The target was a DUF695 domain-containing protein from Actinomycetota, possibly a single domain of the full protein. The site considered here comprised several strands and neighboring helices, with a mixture of charged and uncharged side chains.

Target sequence: MRAYLPMTIDGVRNFYLQKSCVPEIVYAPTIKFITANPELDDEEAEYEISMIAARASGGFVIAVELAEKEVSQHNEETIEILHEIIWDRVEALFVYDSVEDELTWYATQEVGDYLQSVGNK

The binder was a 118-residue nanobody, which began as: QVKLEESGGGLVQAGGSLRLSCAASGRNVSRYVIGWFRQTPGKERELVAAIGGKSGSTHYADSVKGRFTISRDNAKSTVYLQMNSLKPEDTAVYYCAAGRGPRFYAYWGPGTQVTVSS

Modelled complex:
Amino acid sequence: MRAYLPMTIDGVRNFYLQKSCVPEIVYAPTIKFITANPELDDEEAEYEISMIAARASGGFVIAVELAEKEVSQHNEETIEILHEIIWDRVEALFVYDSVEDELTWYATQEVGDYLQSVGNK
Amino acid sequence: QVKLEESGGGLVQAGGSLRLSCAASGRNVSRYVIGWFRQTPGKERELVAAIGGKSGSTHYADSVKGRFTISRDNAKSTVYLQMNSLKPEDTAVYYCAAGRGPRFYAYWGPGTQVTVSS
Repeated sequence: MRAYLPMTIDGVRNFYLQKSCVPEIVYAPTIKFITANPELDDEEAEYEISMIAARASGGFVIAVELAEKEVSQHNEETIEILHEIIWDRVEALFVYDSVEDELTWYATQEVGDYLQSVGNK
Repeated sequence: QVKLEESGGGLVQAGGSLRLSCAASGRNVSRYVIGWFRQTPGKERELVAAIGGKSGSTHYADSVKGRFTISRDNAKSTVYLQMNSLKPEDTAVYYCAAGRGPRFYAYWGPGTQVTVSS
């Protein structure tokens, strides 16, 4: 299951450095969300959830891949998880532009360089 | 709205090189992520490489790391896939695709055949 973690820059930096996080909120295209939006295909539902996470974020969204066994509860647009999320589950960083209402993708291996470029001091 | 067309496919000996081109046209196409996919008969399409529009960020499948290079020339509205050290296992139809991220590809080209002979 793909899930989306809304974050601030400090949240992203801490997750990157600690290699784990306990997120306050985890967005996902849950069964409840899909059932409530039958006109959306799987890609459209995933996109809509990513934008919901982005609008709730402090400027950043981390995409992760989770196994169904790691999920304890499915809500409308969010899930509850059993464990901390480790960095190995990270699939992408998105930078949210609230003026254009759009996400800019960064590959996971470039997150360190991105964090350095935007102010490590 | 976005139109994509691949070129540069063909027959090549193992160990050889090819450069694929993806000509992309349309409104705001320079902002799109462009990905190269490949597909063999009876298998699902797999992502080979992707390049970000604004970020220029790149991603490669493990099977092609070190051999393939994706690049982008926004002045020519073209994305390239340089394929070096080709193997028979690289034989496939190669597609370029455009979207908002590496999982959100709304536009696809018709594909170009790459055949690597042993």

Residues were numbered sequentially along each chain, not by an antibody scheme. All structures and binding effects came from computation, and none was measured. Each step mutated the working design, meaning the best one up to that point.

The first step, serine 57 to leucine in the binder's CDR2 loop, brought predicted binding down relative to the starting design. Neither version could be placed reliably on the target, so contacts offered no explanation.

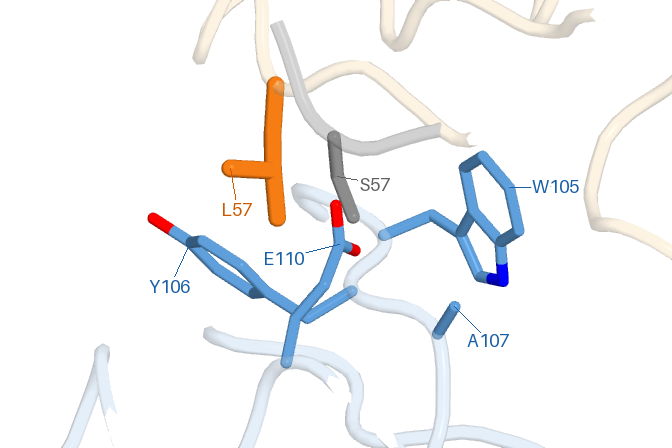
Serine 57 to leucine, with the old side chain in gray, the new one in orange, and target Trp105, Tyr106, Ala107 and Glu110 in blue. The close-ups each come from a single predicted structure, whose polar contacts are dashed; the text follows the consensus of the predictions, so the two can differ.

Mutating lysine 54 to proline, also in CDR2, gave a variant that seemed in the model to bind less strongly than the starting design. Its position on the target was again uncertain.

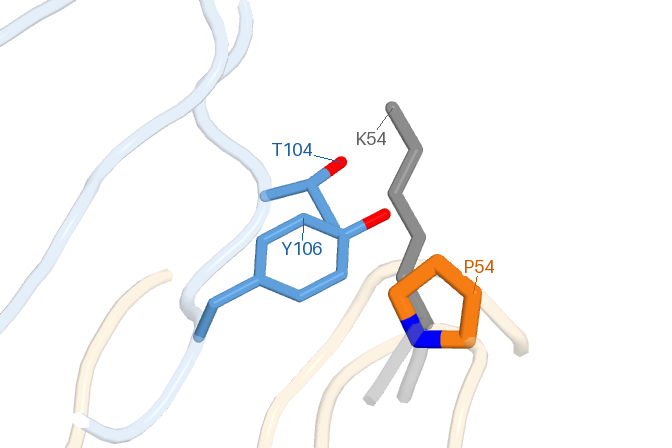
Lysine 54 to proline near target Thr104 and Tyr106, with the old binder laid onto the new pose.

The predicted outcome of serine 57 to asparagine, together with proline 102 to isoleucine in CDR3, was a loss of binding. No dependable complex emerged, and the two effects could not be separated. The starting sequence remained the working design.

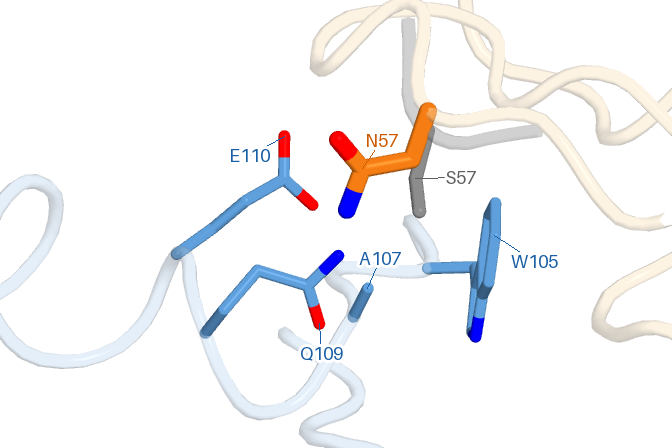
Serine 57 to asparagine near target Trp105, Ala107, Gln109 and Glu110, with the old binder laid onto the new pose.

The modeled complex suggested that arginine 103 to phenylalanine, in CDR3, tightened binding greatly. The previously unsettled binder now took a defined position, with Phe103 against target Arg2, Ala63, Glu91, Ala92 and Phe94. The two alanines and the aromatic ring offered a nonpolar surface that probably suited phenylalanine better than a charged side chain. This variant became the working design.

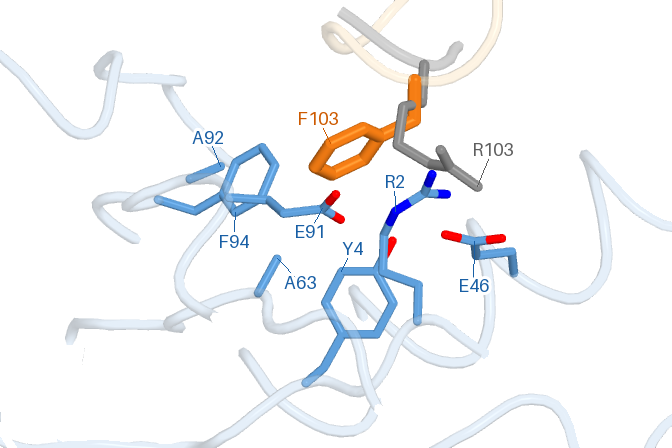
Arginine 103 to phenylalanine among target Arg2, Ala63, Glu91, Ala92 and Phe94.

In comparison to the working design, the binder carrying lysine 54 to histidine showed a large loss of predicted affinity. Lys54 had formed a salt bridge with target Glu102, whereas histidine only grazed target Thr104. Being shorter and mostly uncharged, it was presumably a poor partner for the glutamate.

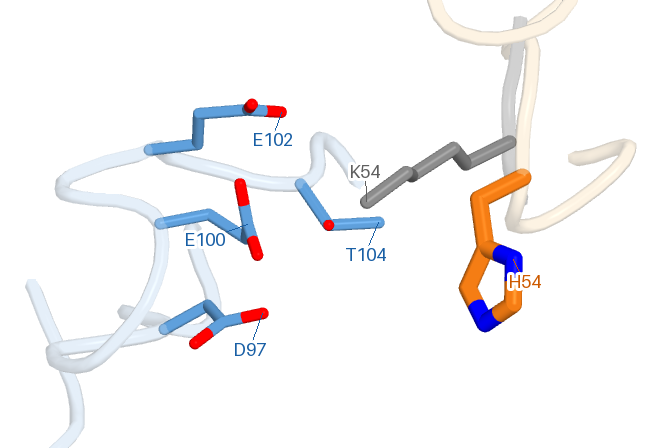
Lysine 54 to histidine beside target Asp97, Glu100, Glu102 and Thr104.

The binder with lysine 54 to proline, now in the Phe103 background, was a far weaker predicted hit than the working design. Proline gave up the salt bridge and made no lasting contact. Binder Ser57 gained packing against target Trp105, but binder Thr58 lost its hydrogen bonds to target Glu110, suggesting that the rigid proline also disturbed the loop.

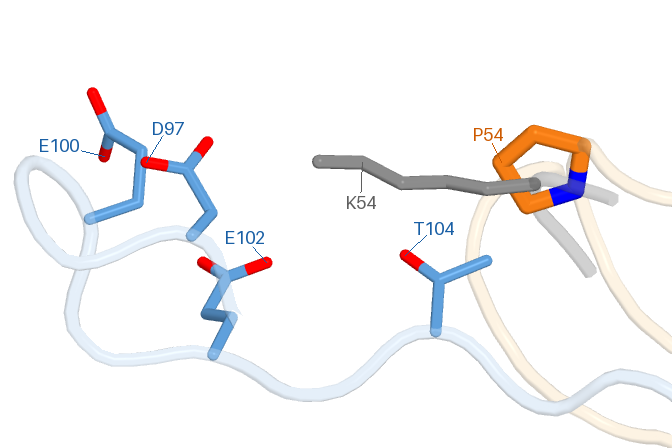
Lysine 54 to proline beside target Asp97, Glu100, Glu102 and Thr104.

Valine 33 to isoleucine in CDR1, combined with glycine 101 to leucine in CDR3, moved predicted binding up. Ile33 lay against target Trp105, as valine had. Leu101 reached target Glu46, Tyr47 and Phe94, where glycine had made no consistent contact. Binder Arg100 gained a salt bridge to target Glu43, and binder Arg31 and Phe104 met target Glu102 and Asp42 respectively, although Phe103 left target Ala92. Burying leucine against aromatic rings was a plausible source of the gain, but neither mutation was tested alone. Both were carried forward.

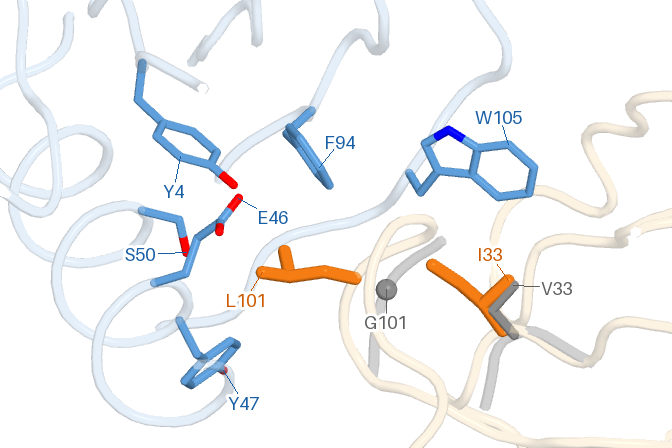
Glycine 101 to leucine and valine 33 to isoleucine, with target Glu46, Tyr47, Phe94 and Trp105.

The phenylalanine 104 to leucine variant appeared, by prediction, to bind more strongly than the working design. At this CDR3 position, leucine kept the contacts with target Glu43 and Glu46 and dropped the one with Asp42. Binder Phe103 regained target Ala92, and binder Ala106 reached target Glu43, so the smaller side chain may have let the loop sit more snugly. The mutation was kept.

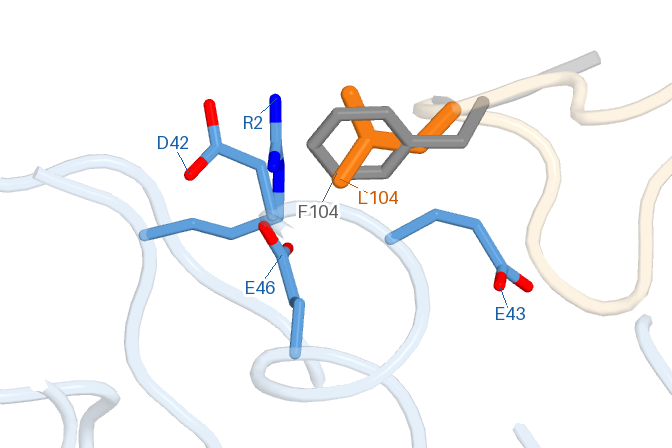
Phenylalanine 104 to leucine near target Arg2, Asp42, Glu43 and Glu46.

The computed outcome of arginine 100 to asparagine, in CDR3, was a loss of binding. Asparagine still rested against target Tyr47 but could not form the salt bridge to target Glu43, which likely accounted for the decline.

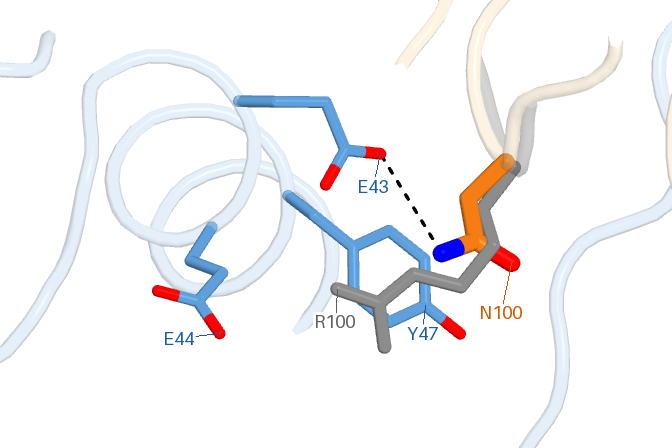
Arginine 100 to asparagine beside target Glu43, Glu44 and Tyr47.

Modeling suggested that serine 57 to aspartate loosened binding sharply. In the working design, Ser57 lay against target Tyr106 and formed hydrogen bonds to target Glu110 and the backbone of Ala107. The variant could not be placed with confidence. Repulsion between the aspartate and Glu110 was one possible cause.

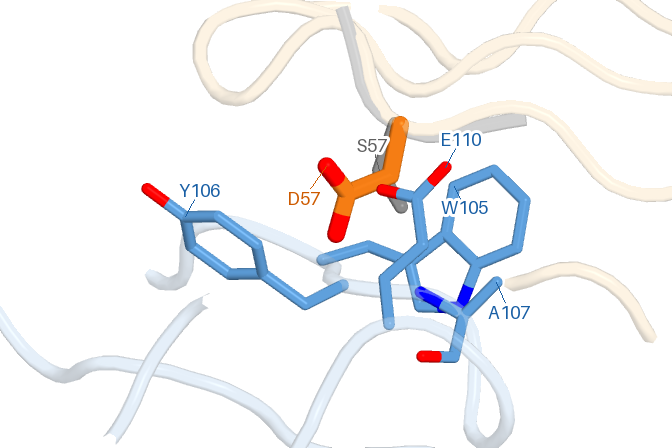
Serine 57 to aspartate near target Tyr106, Ala107 and Glu110, with the variant laid onto the earlier design's pose.

Compared with the working design, the binder carrying serine 57 to alanine showed a large loss of modeled affinity. Alanine touched target Trp105 but made neither of serine's hydrogen bonds. Binder Thr58 also lost a hydrogen bond to target Glu110, while binder Arg100 lost its salt bridge to target Glu43 and Ala106 its packing there. Small size alone thus seemed insufficient, and the serine hydroxyl probably helped position the binder.

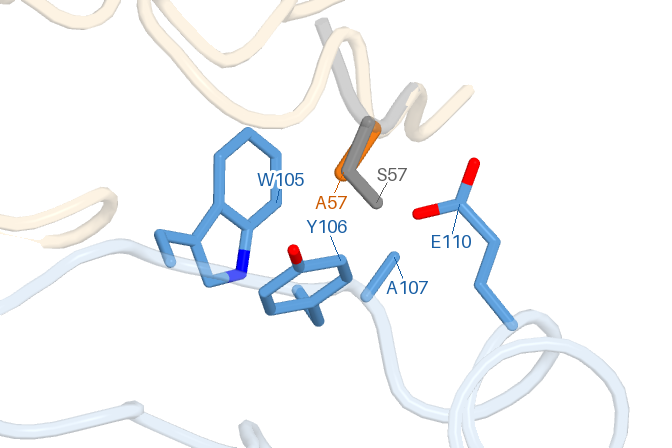
Serine 57 to alanine beside target Trp105, Tyr106, Ala107 and Glu110.

The binder with phenylalanine 103 to arginine, a reversion, was a much weaker computed hit than the working design. Arginine formed a salt bridge with target Glu91, and binder Pro102 gained a backbone hydrogen bond to target Arg2. However, the ring's packing was gone, and the new positive charge lay close to that of Arg2. These costs apparently outweighed the polar gains.

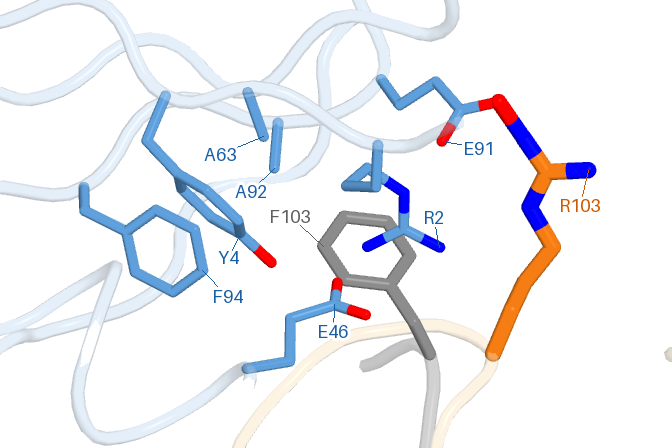
Phenylalanine 103 to arginine among target Arg2, Ala63, Glu91, Ala92 and Phe94.

Serine 55 to valine with serine 57 to phenylalanine sent predicted binding far down. Ser55 had bonded to the backbone of target Trp105 and touched Tyr106, whereas valine met target Asp97, Glu100 and Glu102. Phe57 exchanged serine's hydrogen bonds for packing against target Thr104 and Trp105. Binder Arg31 and Lys54 lost their salt bridges to target Glu102, gaining hydrogen bonds involving backbone atoms instead. The bulkier pair seemed to have displaced CDR2.

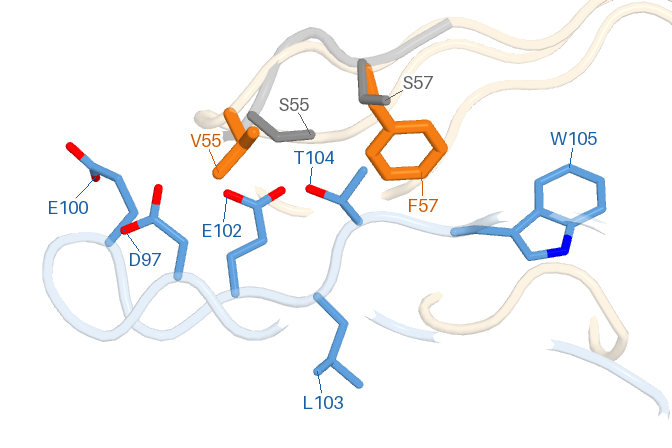
Serine 55 to valine and serine 57 to phenylalanine near target Asp97, Glu100, Glu102, Thr104 and Trp105, with the old binder laid onto the new pose.

The variant combining leucine 104 to isoleucine and tyrosine 105 to aspartate seemed in the model to bind far less strongly than the working design. Ile104 retained target Glu43 and Glu46 and added Arg2, while binder position 105 made no persistent contact in either form. Despite new backbone hydrogen bonds elsewhere, binder Phe103 lost its packing against target Arg2, Ala63 and Glu91. Either mutation could have unseated the ring by reshaping CDR3.

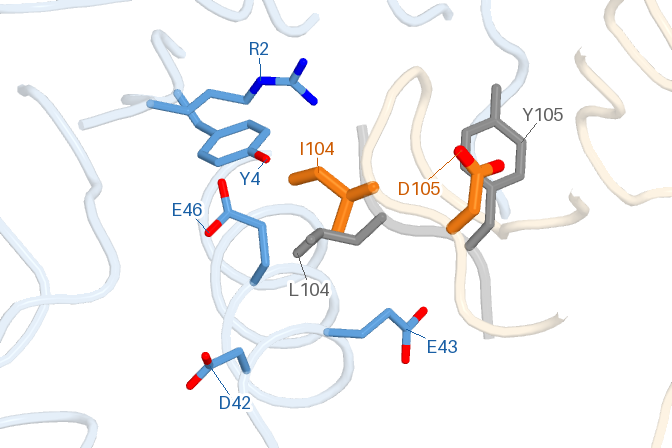
Leucine 104 to isoleucine and tyrosine 105 to aspartate, with target Arg2, Asp42, Glu43 and Glu46.

The expected outcome of isoleucine 33 to phenylalanine with phenylalanine 103 to histidine was a large loss of binding. The old residues had covered target Trp105 and the patch around target Phe94, but the variant had no reliable placement. Crowding at position 33 or added polarity at 103 might have contributed.

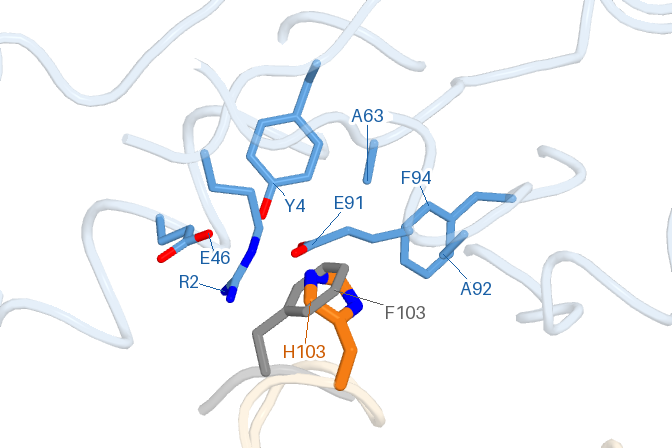
Phenylalanine 103 to histidine among target Arg2, Ala63, Glu91, Ala92 and Phe94.

The modeled complex suggested that arginine 100 to phenylalanine loosened binding greatly. The new residue kept contact with target Tyr47, but only a backbone hydrogen bond replaced the salt bridge to target Glu43. As with asparagine, losing the charge was a likely cause, though the contacts did not explain the larger penalty.

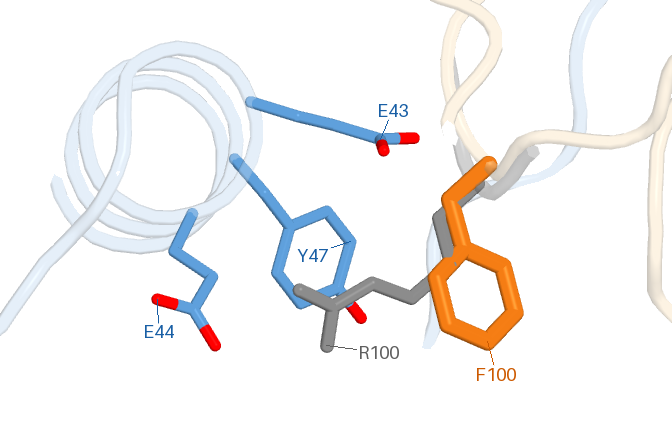
Arginine 100 to phenylalanine beside target Glu43, Glu44 and Tyr47.

The best design overall carried valine 33 to isoleucine, glycine 101 to leucine, arginine 103 to phenylalanine and phenylalanine 104 to leucine. It had a confidently modeled interface and was predicted to bind far better than the start.

Final sequence: QVKLEESGGGLVQAGGSLRLSCAASGRNVSRYIIGWFRQTPGKERELVAAIGGKSGSTHYADSVKGRFTISRDNAKSTVYLQMNSLKPEDTAVYYCAAGRLPFLYAYWGPGTQVTVSS

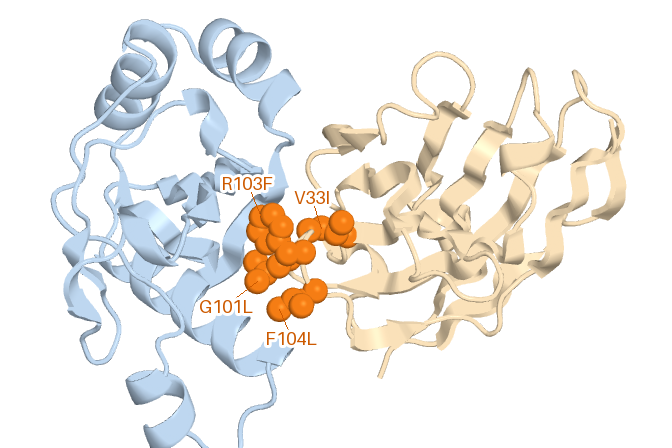
The whole final complex, with the target in pale blue, the binder in pale orange and side chains that differ from the start as orange spheres.

Taken together, the predictions favored a nonpolar stretch of CDR3 supported by specific polar contacts. Phenylalanine at binder position 103, against target Ala63, Ala92 and Phe94, gave the largest gain. Leucine was preferred to phenylalanine at 104, and Leu101 and Ile33 were favored as a pair. Binder Ile33, Ala50, His59 and Pro102 gathered around target Trp105. Positive charges were favored at binder positions 54 and 100, opposite target Glu102 and Glu43, as was serine at 57, which joined Thr58 in hydrogen bonding to target Glu110. The predictions argued against neutralizing either charge, putting proline at 54, giving position 57 an acidic or nonpolar side chain, or trading the packing of Phe103 for a salt bridge.